The starting design is a 63-residue helical minibinder, modelled against a ribosomal subunit interface protein from Candidatus Woesebacteria. Its first two helices lie against the target's strands and an adjoining loop.

Target sequence: MKIDIKTKDLEITEYIQKLVQKKLVSKIDRVTKNLTDDEKKATLRLKKRSRWGFRVNLSMWLPGKHHIFSEEIHKDLQSALVNLREEVISQIKEYKEKHNK

Starting binder: DEEEEEEIEYEVERMRDELKERAIASGNGELLEELADAAFSASIDEQIKALERIKRILDEEEQ

Predicted structure:
Amino acid sequence: MKIDIKTKDLEITEYIQKLVQKKLVSKIDRVTKNLTDDEKKATLRLKKRSRWGFRVNLSMWLPGKHHIFSEEIHKDLQSALVNLREEVISQIKEYKEKHNK
Amino acid sequence: DEEEEEEIEYEVERMRDELKERAIASGNGELLEELADAAFSASIDEQIKALERIKRILDEEEQ
């Protein structure tokens, strides 16, 4: 997939890039194998919150102008990404049922 | 003043979360993208401006 990662108040490190790849991108790609990278474009936004924890959101476009959106807040970044992934995959499955894919 | 700034940020987050629920219900993907980006504004003032624009659009769609 094509993913654009934006951050605020945290630094994009190699660890974060690998975490996003492993916990989010690779799992989404597995349920969207029938789509080209141009057909699954996403923006991932990661923010460290001032009081505690992280806010993460994903905006993704699929064929047919279908939009997927999910947002999570969690005390640690990995858990936020995993929760985000589960909601995104759930929406992808609904999309596939409606489009027989 | 740090305490006041944190209260403003908390209130803005609450407003944003309410607009998020309305935007999800509307099914407007472009609004959801603007909402997602608003939390990453360079300043709280820029975020408030973005949220007010989103609210105006939602108010108009719901008429």
């Amino acid at each position: 997939m094509k993913i654009d990662i934006k951050t605020k108040d945290l630094e994009i490190t190699e660890y974060i890039q690998k975490l996003v790849q492993k916990k989010l991108v690779s799992k989404i790609d597995r349920v969207t194998k029938n789509l080209t990278d141009d057909e699954k474009k996403a923006t991932l936004r990661l923010k460290k919150r001032s009081r505690w924890g992280f806010r993460v959101n994903l905006s993704m476009w699929l064929p047919g102008k279908h939009h997927i959106f999910s947002e999570e807040i969690h005390k640690d970044l990995q858990s936020a990404l995993v929760n985000l992934r589960e909601e995104v995959i759930s929406q992808i499955k609904e999309y596939k049922e409606k489009h027989n894919k | 003043d740090e305490e006041e700034e944190e209260e403003i940020e908390y209130e803005v987050e609450r407003m944003r979360d309410e607009l998020k629920e309305r935007a999800i219900a509307s099914g407007n993907g472009e609004l959801l993208e603007e909402l997602a980006d608003a939390a990453f504004s360079a300043s709280i003032d820029e975020q408030i401006k973005a949220l007010e624009r989103i609210k105006r659009i939602l108010d108009e769609e719901e008429q």

On helix 1, the binder's E9 hydrogen-bonds to target S50, its E13 forms salt bridges with target R49 and R55, and its D17 also pairs with R55. Binder R16 and K20 pair with target E71. Helix 2 runs from the target's W61, H67 and F69, past R45, to the strands carrying K8 and K47. All structures and binding effects here are computational estimates that only experiments could confirm.

Each mutant carries one substitution in the binder and is compared with the parent sequence, meaning the best design up to that point.

Q: What does E to D at position 7, in helix 1, do?

A: Computed binding is essentially unchanged. Binder E7 only grazes target R51, while the shorter D7 forms a salt bridge with it. An exposed ion pair may gain little over contact with water. The parent sequence is kept.

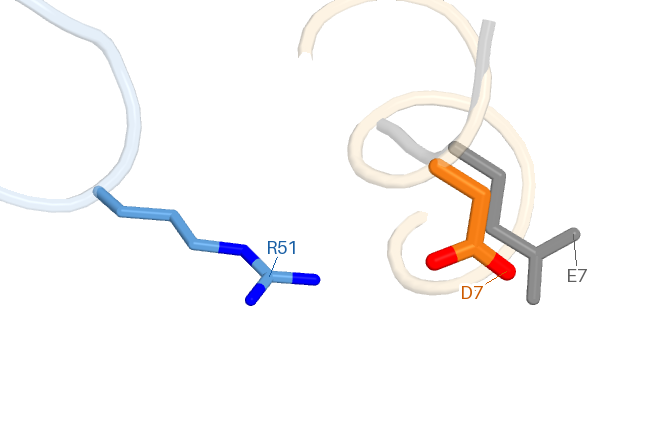
E to D at position 7 beside target R51, with the old side chain gray, the new one orange and target residues blue. Here and below, any dashes link polar atoms that lie close in one sampled model; the text counts only contacts that most of the models share.

Q: How does E to Y at position 13, in helix 1, fare?

A: The mutant is predicted to bind worse and is set aside. Binder E13 pairs with target R49 and R55, and tyrosine replaces its negative charge with a neutral ring. The mutant has no reliable modelled placement, so the lost salt bridges are a likely but inferred cause.

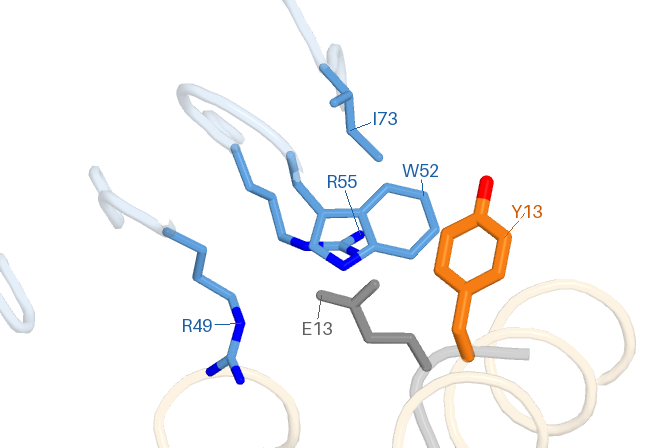
E to Y at position 13, with target R49, W52, R55 and I73.

Q: What about E to A at position 13?

A: Computed binding goes down sharply, and E13 stays. Alanine has neither the charge nor the reach to engage target R49 and R55. The model cannot place this mutant with confidence, but the result suggests that a small side chain is no remedy for losing the acid.

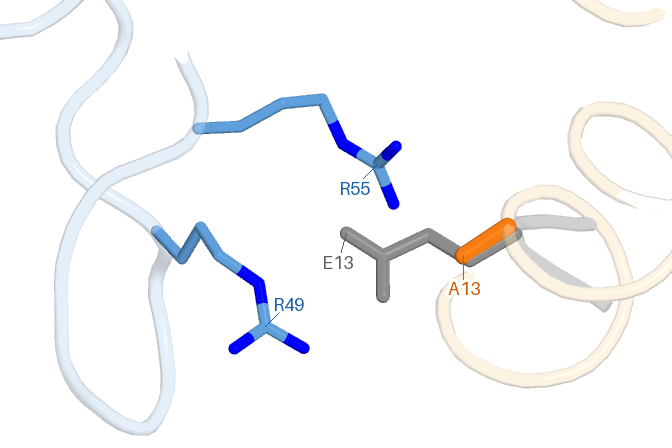
E to A at position 13, overlaid on the parent's pose, with target R49 and R55.

Q: What follows from A to Y at position 36, in helix 2?

A: This substitution is predicted to impair binding and is dropped. Binder A36 rests against target R45 and F69. A large, rigid ring may not fit where that methyl group sits, although the mutant's position on the target is too uncertain to show a clash.

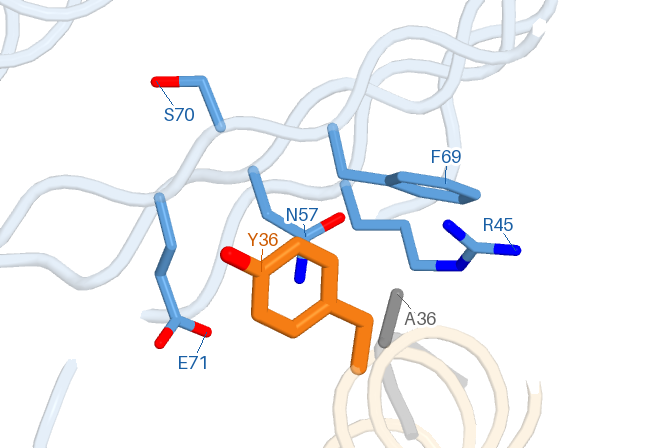
A to Y at position 36, with target R45, N57, F69, S70 and E71.

Q: And A to Q at position 36?

A: The calculation shows no real preference, so the parent sequence stands. Binder Q36 keeps alanine's contact with target R45 and F69 and adds a hydrogen bond to N57. Binder E33 meanwhile trades its hydrogen bond to target W61 for one to H67. A flexible side chain appears to be accommodated here, without net benefit.

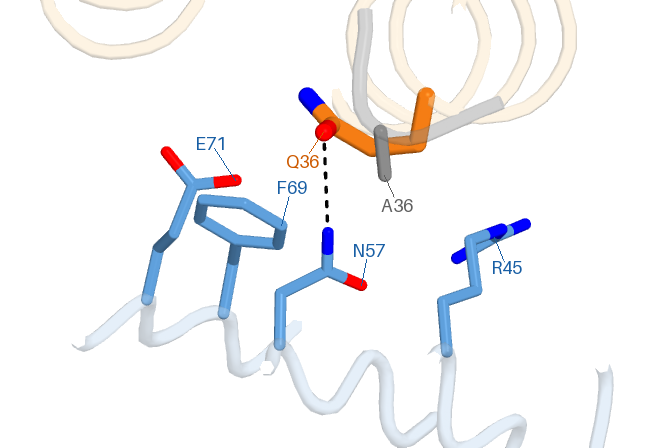
A to Q at position 36, with target R45, N57, F69 and E71.

Q: What is the effect of E to Q at position 6, in helix 1?

A: Predicted binding stays about level. Binder E6 brushes target R51, and the neutral Q6 makes no lasting contact with the target. So marginal an interaction apparently costs little to remove. The substitution is not carried forward.

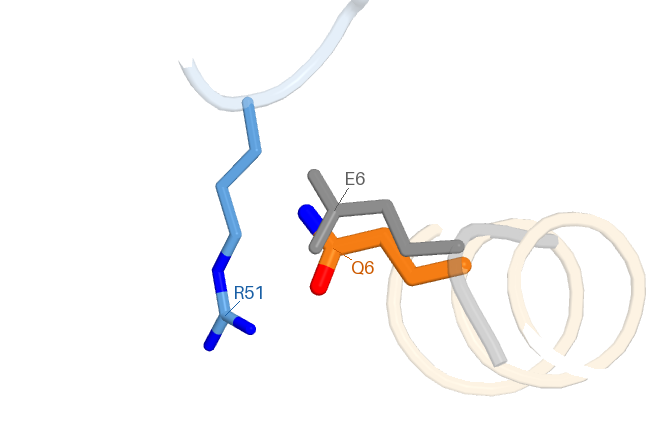
E to Q at position 6, with target R51.

Q: How does E to Q at position 13 compare?

A: It is disfavored by the calculation, and the parent sequence remains. Glutamine has nearly the shape of binder E13 and can hydrogen-bond, but it cannot form salt bridges with target R49 and R55. The mutant's pose is uncertain, yet so close a replacement suggests that the charge itself matters.

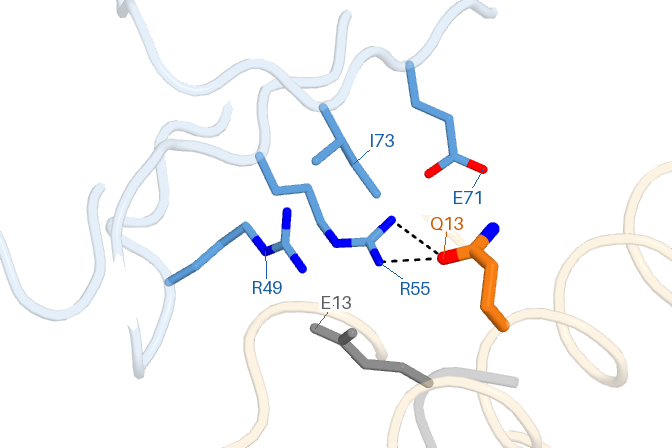
E to Q at position 13, with target R49, R55, E71 and I73.

Q: What happens with G to L at position 29, in helix 2?

A: Computed binding goes down, so glycine is retained. Binder G29 lies in light contact with target W61 and H67. Leucine might pack against those rings or crowd them. The outcome suggests crowding, though there is no dependable pose to check it against.

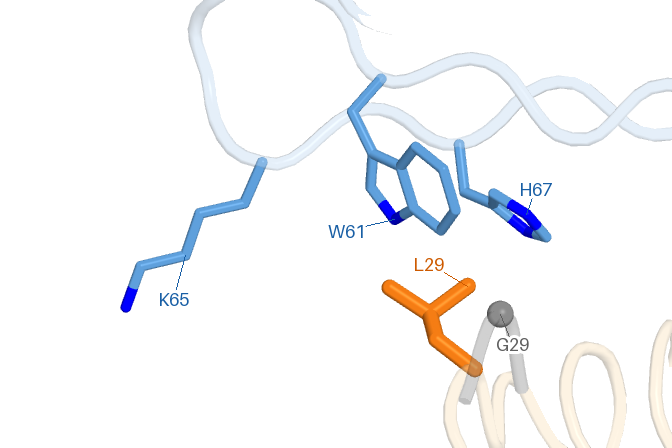
G to L at position 29, with target W61, K65 and H67.

Q: What does A to G at position 36 do?

A: The substitution is predicted to improve binding, and this mutant becomes the parent sequence. Binder A36 packed against target R45 and F69, whereas G36 makes a backbone hydrogen bond to N57. Elsewhere, binder E33 gains a hydrogen bond to target H67, and binder L35 now rests on target F69. Glycine usually destabilizes a helix, but here removing the methyl group may let the helix settle closer to the strands. Q36 also reached target N57 without a predicted gain, so a bond to that residue is probably not the whole explanation.

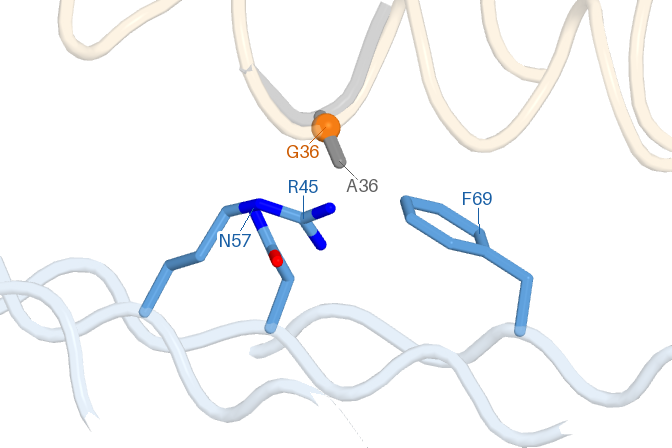
A to G at position 36, with target R45, N57 and F69.

Q: How does L to I at position 35, in helix 2, fare?

A: The mutant is predicted to bind worse, and L35 is kept. Binder L35 lies against the ring of target F69, but I35 holds no steady contact with the target. The two side chains are equally large and both hydrophobic, so shape probably decides: isoleucine branches next to the backbone, while leucine carries its bulk farther out.

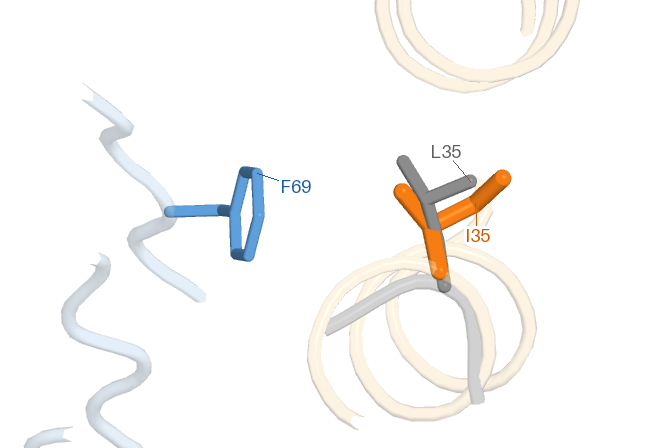
L to I at position 35, with target F69.

Q: What comes of E to R at position 30, in helix 2?

A: The calculation disfavors it, leaving the parent sequence as it is. Binder E30 packs against target W61, which R30 hardly reaches. Binder E33 also loses its salt bridge to target R45 and its hydrogen bonds to S59 and H67. The charge reversal may shift this part of the helix, disturbing contacts a turn away.

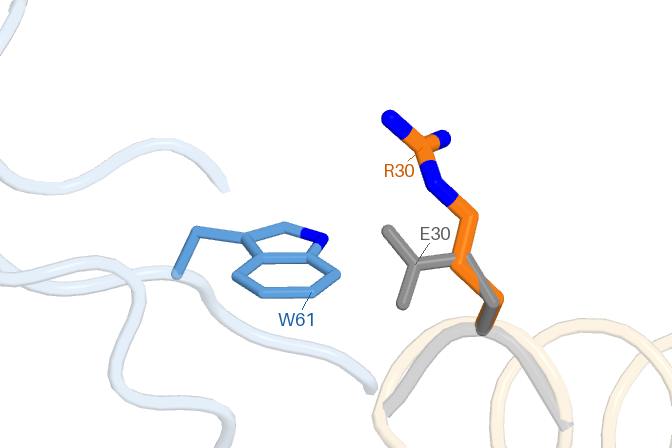
E to R at position 30, with target W61.

Q: What about A to L at position 39, in helix 2?

A: Computed binding goes up by a large margin, making this the new parent sequence. Binder A39 offered a backbone hydrogen bond to target K47, whereas L39 packs against both K47 and R55. Lysine and arginine have long hydrocarbon stems beneath their charged tips, and leucine plausibly covers that nonpolar surface. Binder F40 also gains contact with target K6. The predicted gain comes even though binder K20 loses its packing on target F69 and binder S41 its backbone hydrogen bond to target K8.

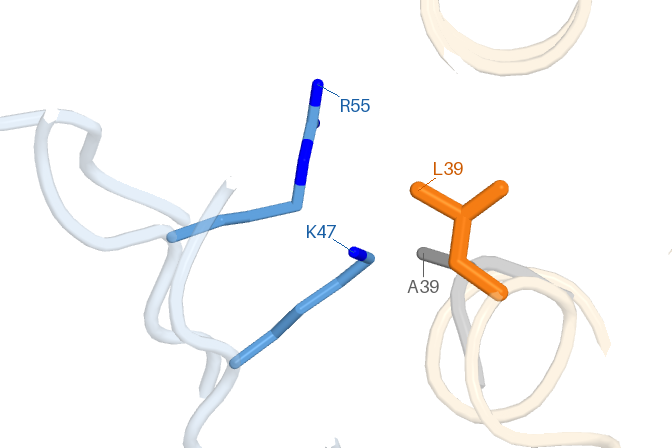
A to L at position 39, with target K47 and R55.

Q: What is the effect of L to V at position 39?

A: This mutant is predicted to bind far worse, so L39 stays. Binder V39 only skims target K8, K47 and R55, where leucine sat firmly on the latter two. Binder F40 loses contact with target K47, though binder K20 regains target F69. Hydrophobicity alone seems insufficient, since valine, like alanine, is probably too short to fill this space.

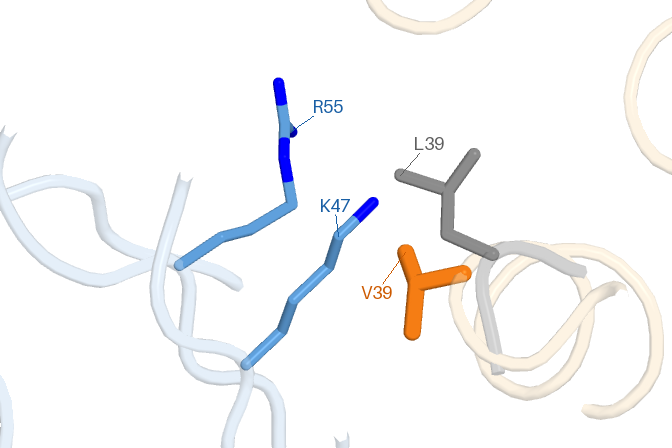
L to V at position 39, with target K47 and R55.

Q: How does E to Y at position 5, in helix 1, fare?

A: Computed binding hardly moves. Binder E5 has no stable contact with the target, and Y5 merely brushes target K8. Binder E9 picks up a salt bridge with target K47, but with no evident benefit. The parent sequence is unchanged.

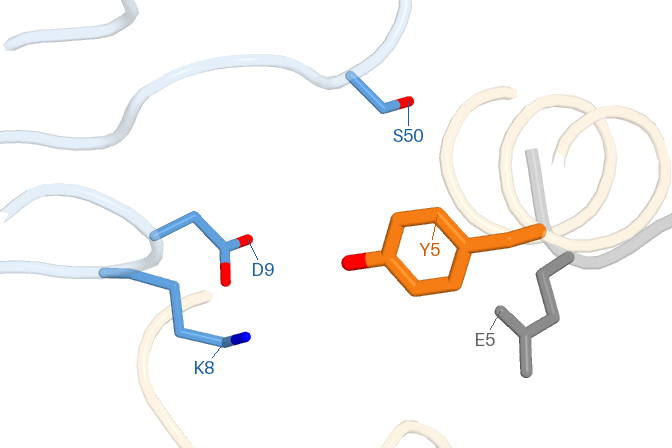
E to Y at position 5, with target K8, D9 and S50.

Q: And E to L at position 6?

A: The mutant is predicted to bind about as well as the parent sequence, which is retained. Binder L6, like E6, only grazes target S50 and R51, and binder F40 loses contact with target K6. With glutamine also neutral, position 6 looks tolerant of varied chemistry.

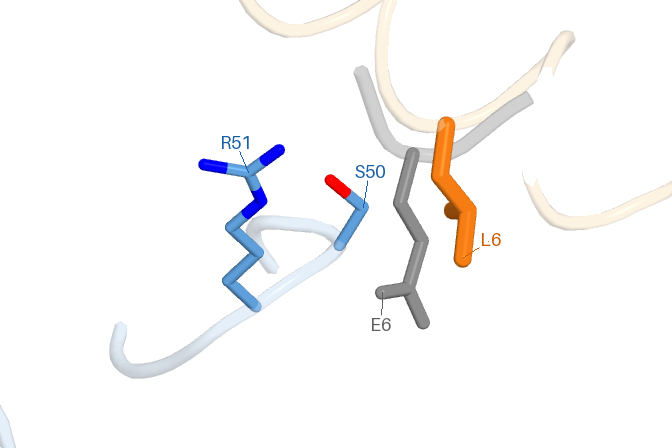
E to L at position 6, with target S50 and R51.

Q: What does A to D at position 42, in the loop after helix 2, do?

A: It makes no appreciable difference to computed binding and is not adopted. Binder A42 and D42 both touch target K8 only lightly. Placing an acid near a lysine does not guarantee a salt bridge, and none appears here.

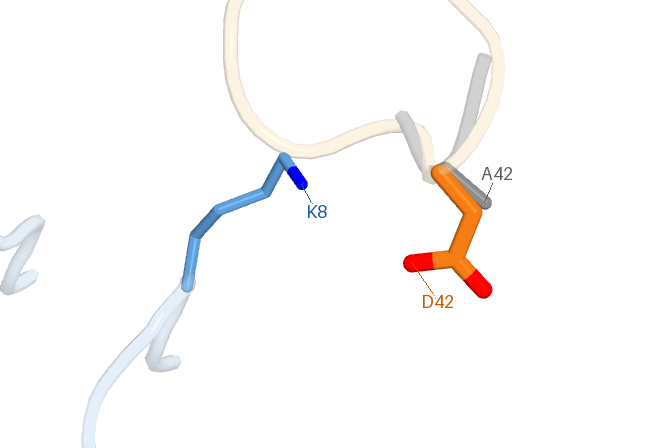
A to D at position 42, with target K8.

Q: What follows from F to M at position 40, in helix 2?

A: The calculation favors this mutant, which becomes the parent sequence. Binder F40 packs against target K6, T7, K8, R45, L46 and K47, and M40 keeps all but L46 and K47. New packing appears elsewhere: binder R16 on target R55, binder K20 on target F69, and binder E33 on target W61. Flexible methionine may fit this surface more easily than a rigid ring, letting both helices seat better despite its smaller footprint.

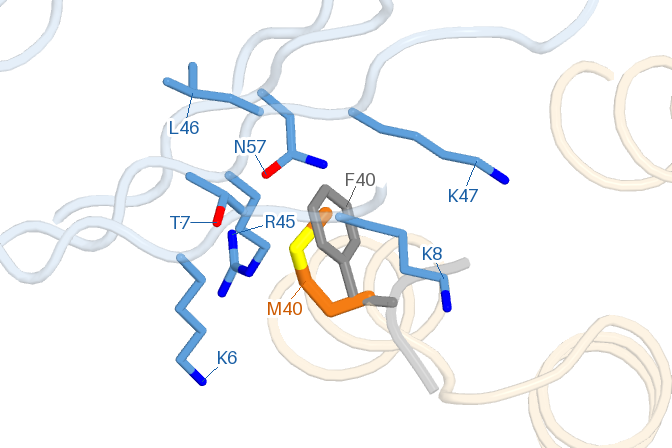
F to M at position 40, with target K6, T7, K8, R45, L46, K47 and N57.

Q: What happens with E to D at position 13?

A: Computed binding goes down, and E13 is kept. Binder D13 preserves the salt bridges to target R49 and R55 and adds one to K47. However, binder R16 no longer packs on target R55, and binder A42 loses a backbone hydrogen bond to target K8. The shorter acid may reach its partners only by shifting the binder, which suggests that length matters here as well as charge.

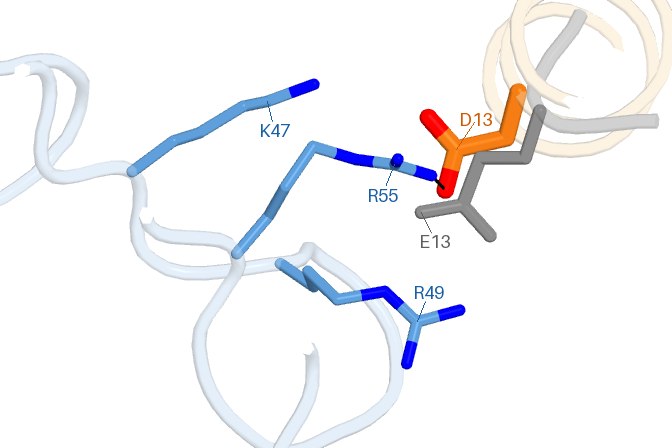
E to D at position 13, with target K47, R49 and R55.

The best design overall carries three substitutions: A to G at position 36, A to L at position 39 and F to M at position 40. It is predicted to bind far better than the starting design, and its interface is modelled with confidence.

Final binder: DEEEEEEIEYEVERMRDELKERAIASGNGELLEELGDALMSASIDEQIKALERIKRILDEEEQ

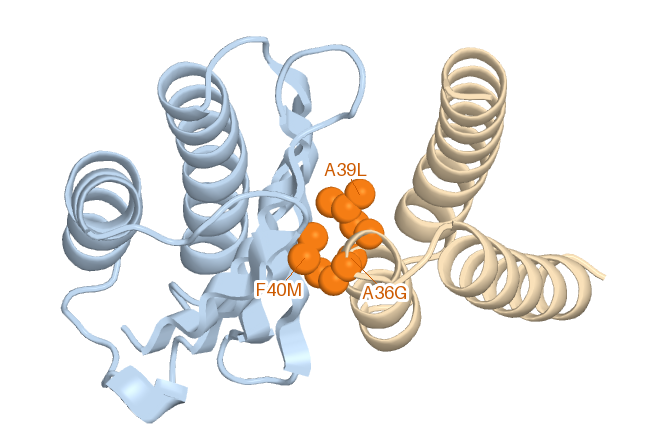
The final complex, with the target pale blue, the binder pale orange and the side chains that differ from the start as orange spheres.

Against this largely basic surface, the predictions favor well-placed acids together with close packing. On helix 1, binder position 13 calls for glutamate facing target R49 and R55, since neutral replacements and the shorter aspartate all lower computed binding. The model also pairs binder D17 with target R55, and binder R16 and K20 with target E71, though these positions were not varied.

On helix 2, the predictions favor leucine at 39 across target K47 and R55, methionine at 40 against target K6, T7, K8 and R45, and leucine at 35 on target F69. Glycine is preferred at 29 and 36, and glutamate at 30 beside target W61. Binder L32, E33 and D37, also untested, complete the modelled contacts along this helix.

The calculation disfavors leucine at 29, arginine at 30, an aromatic ring at 36, and isoleucine at 35 or valine at 39, both branched near the backbone. The substitutions tried at binder positions 5, 6, 7 and 42, on the edge of the interface, leave predicted binding about where it was.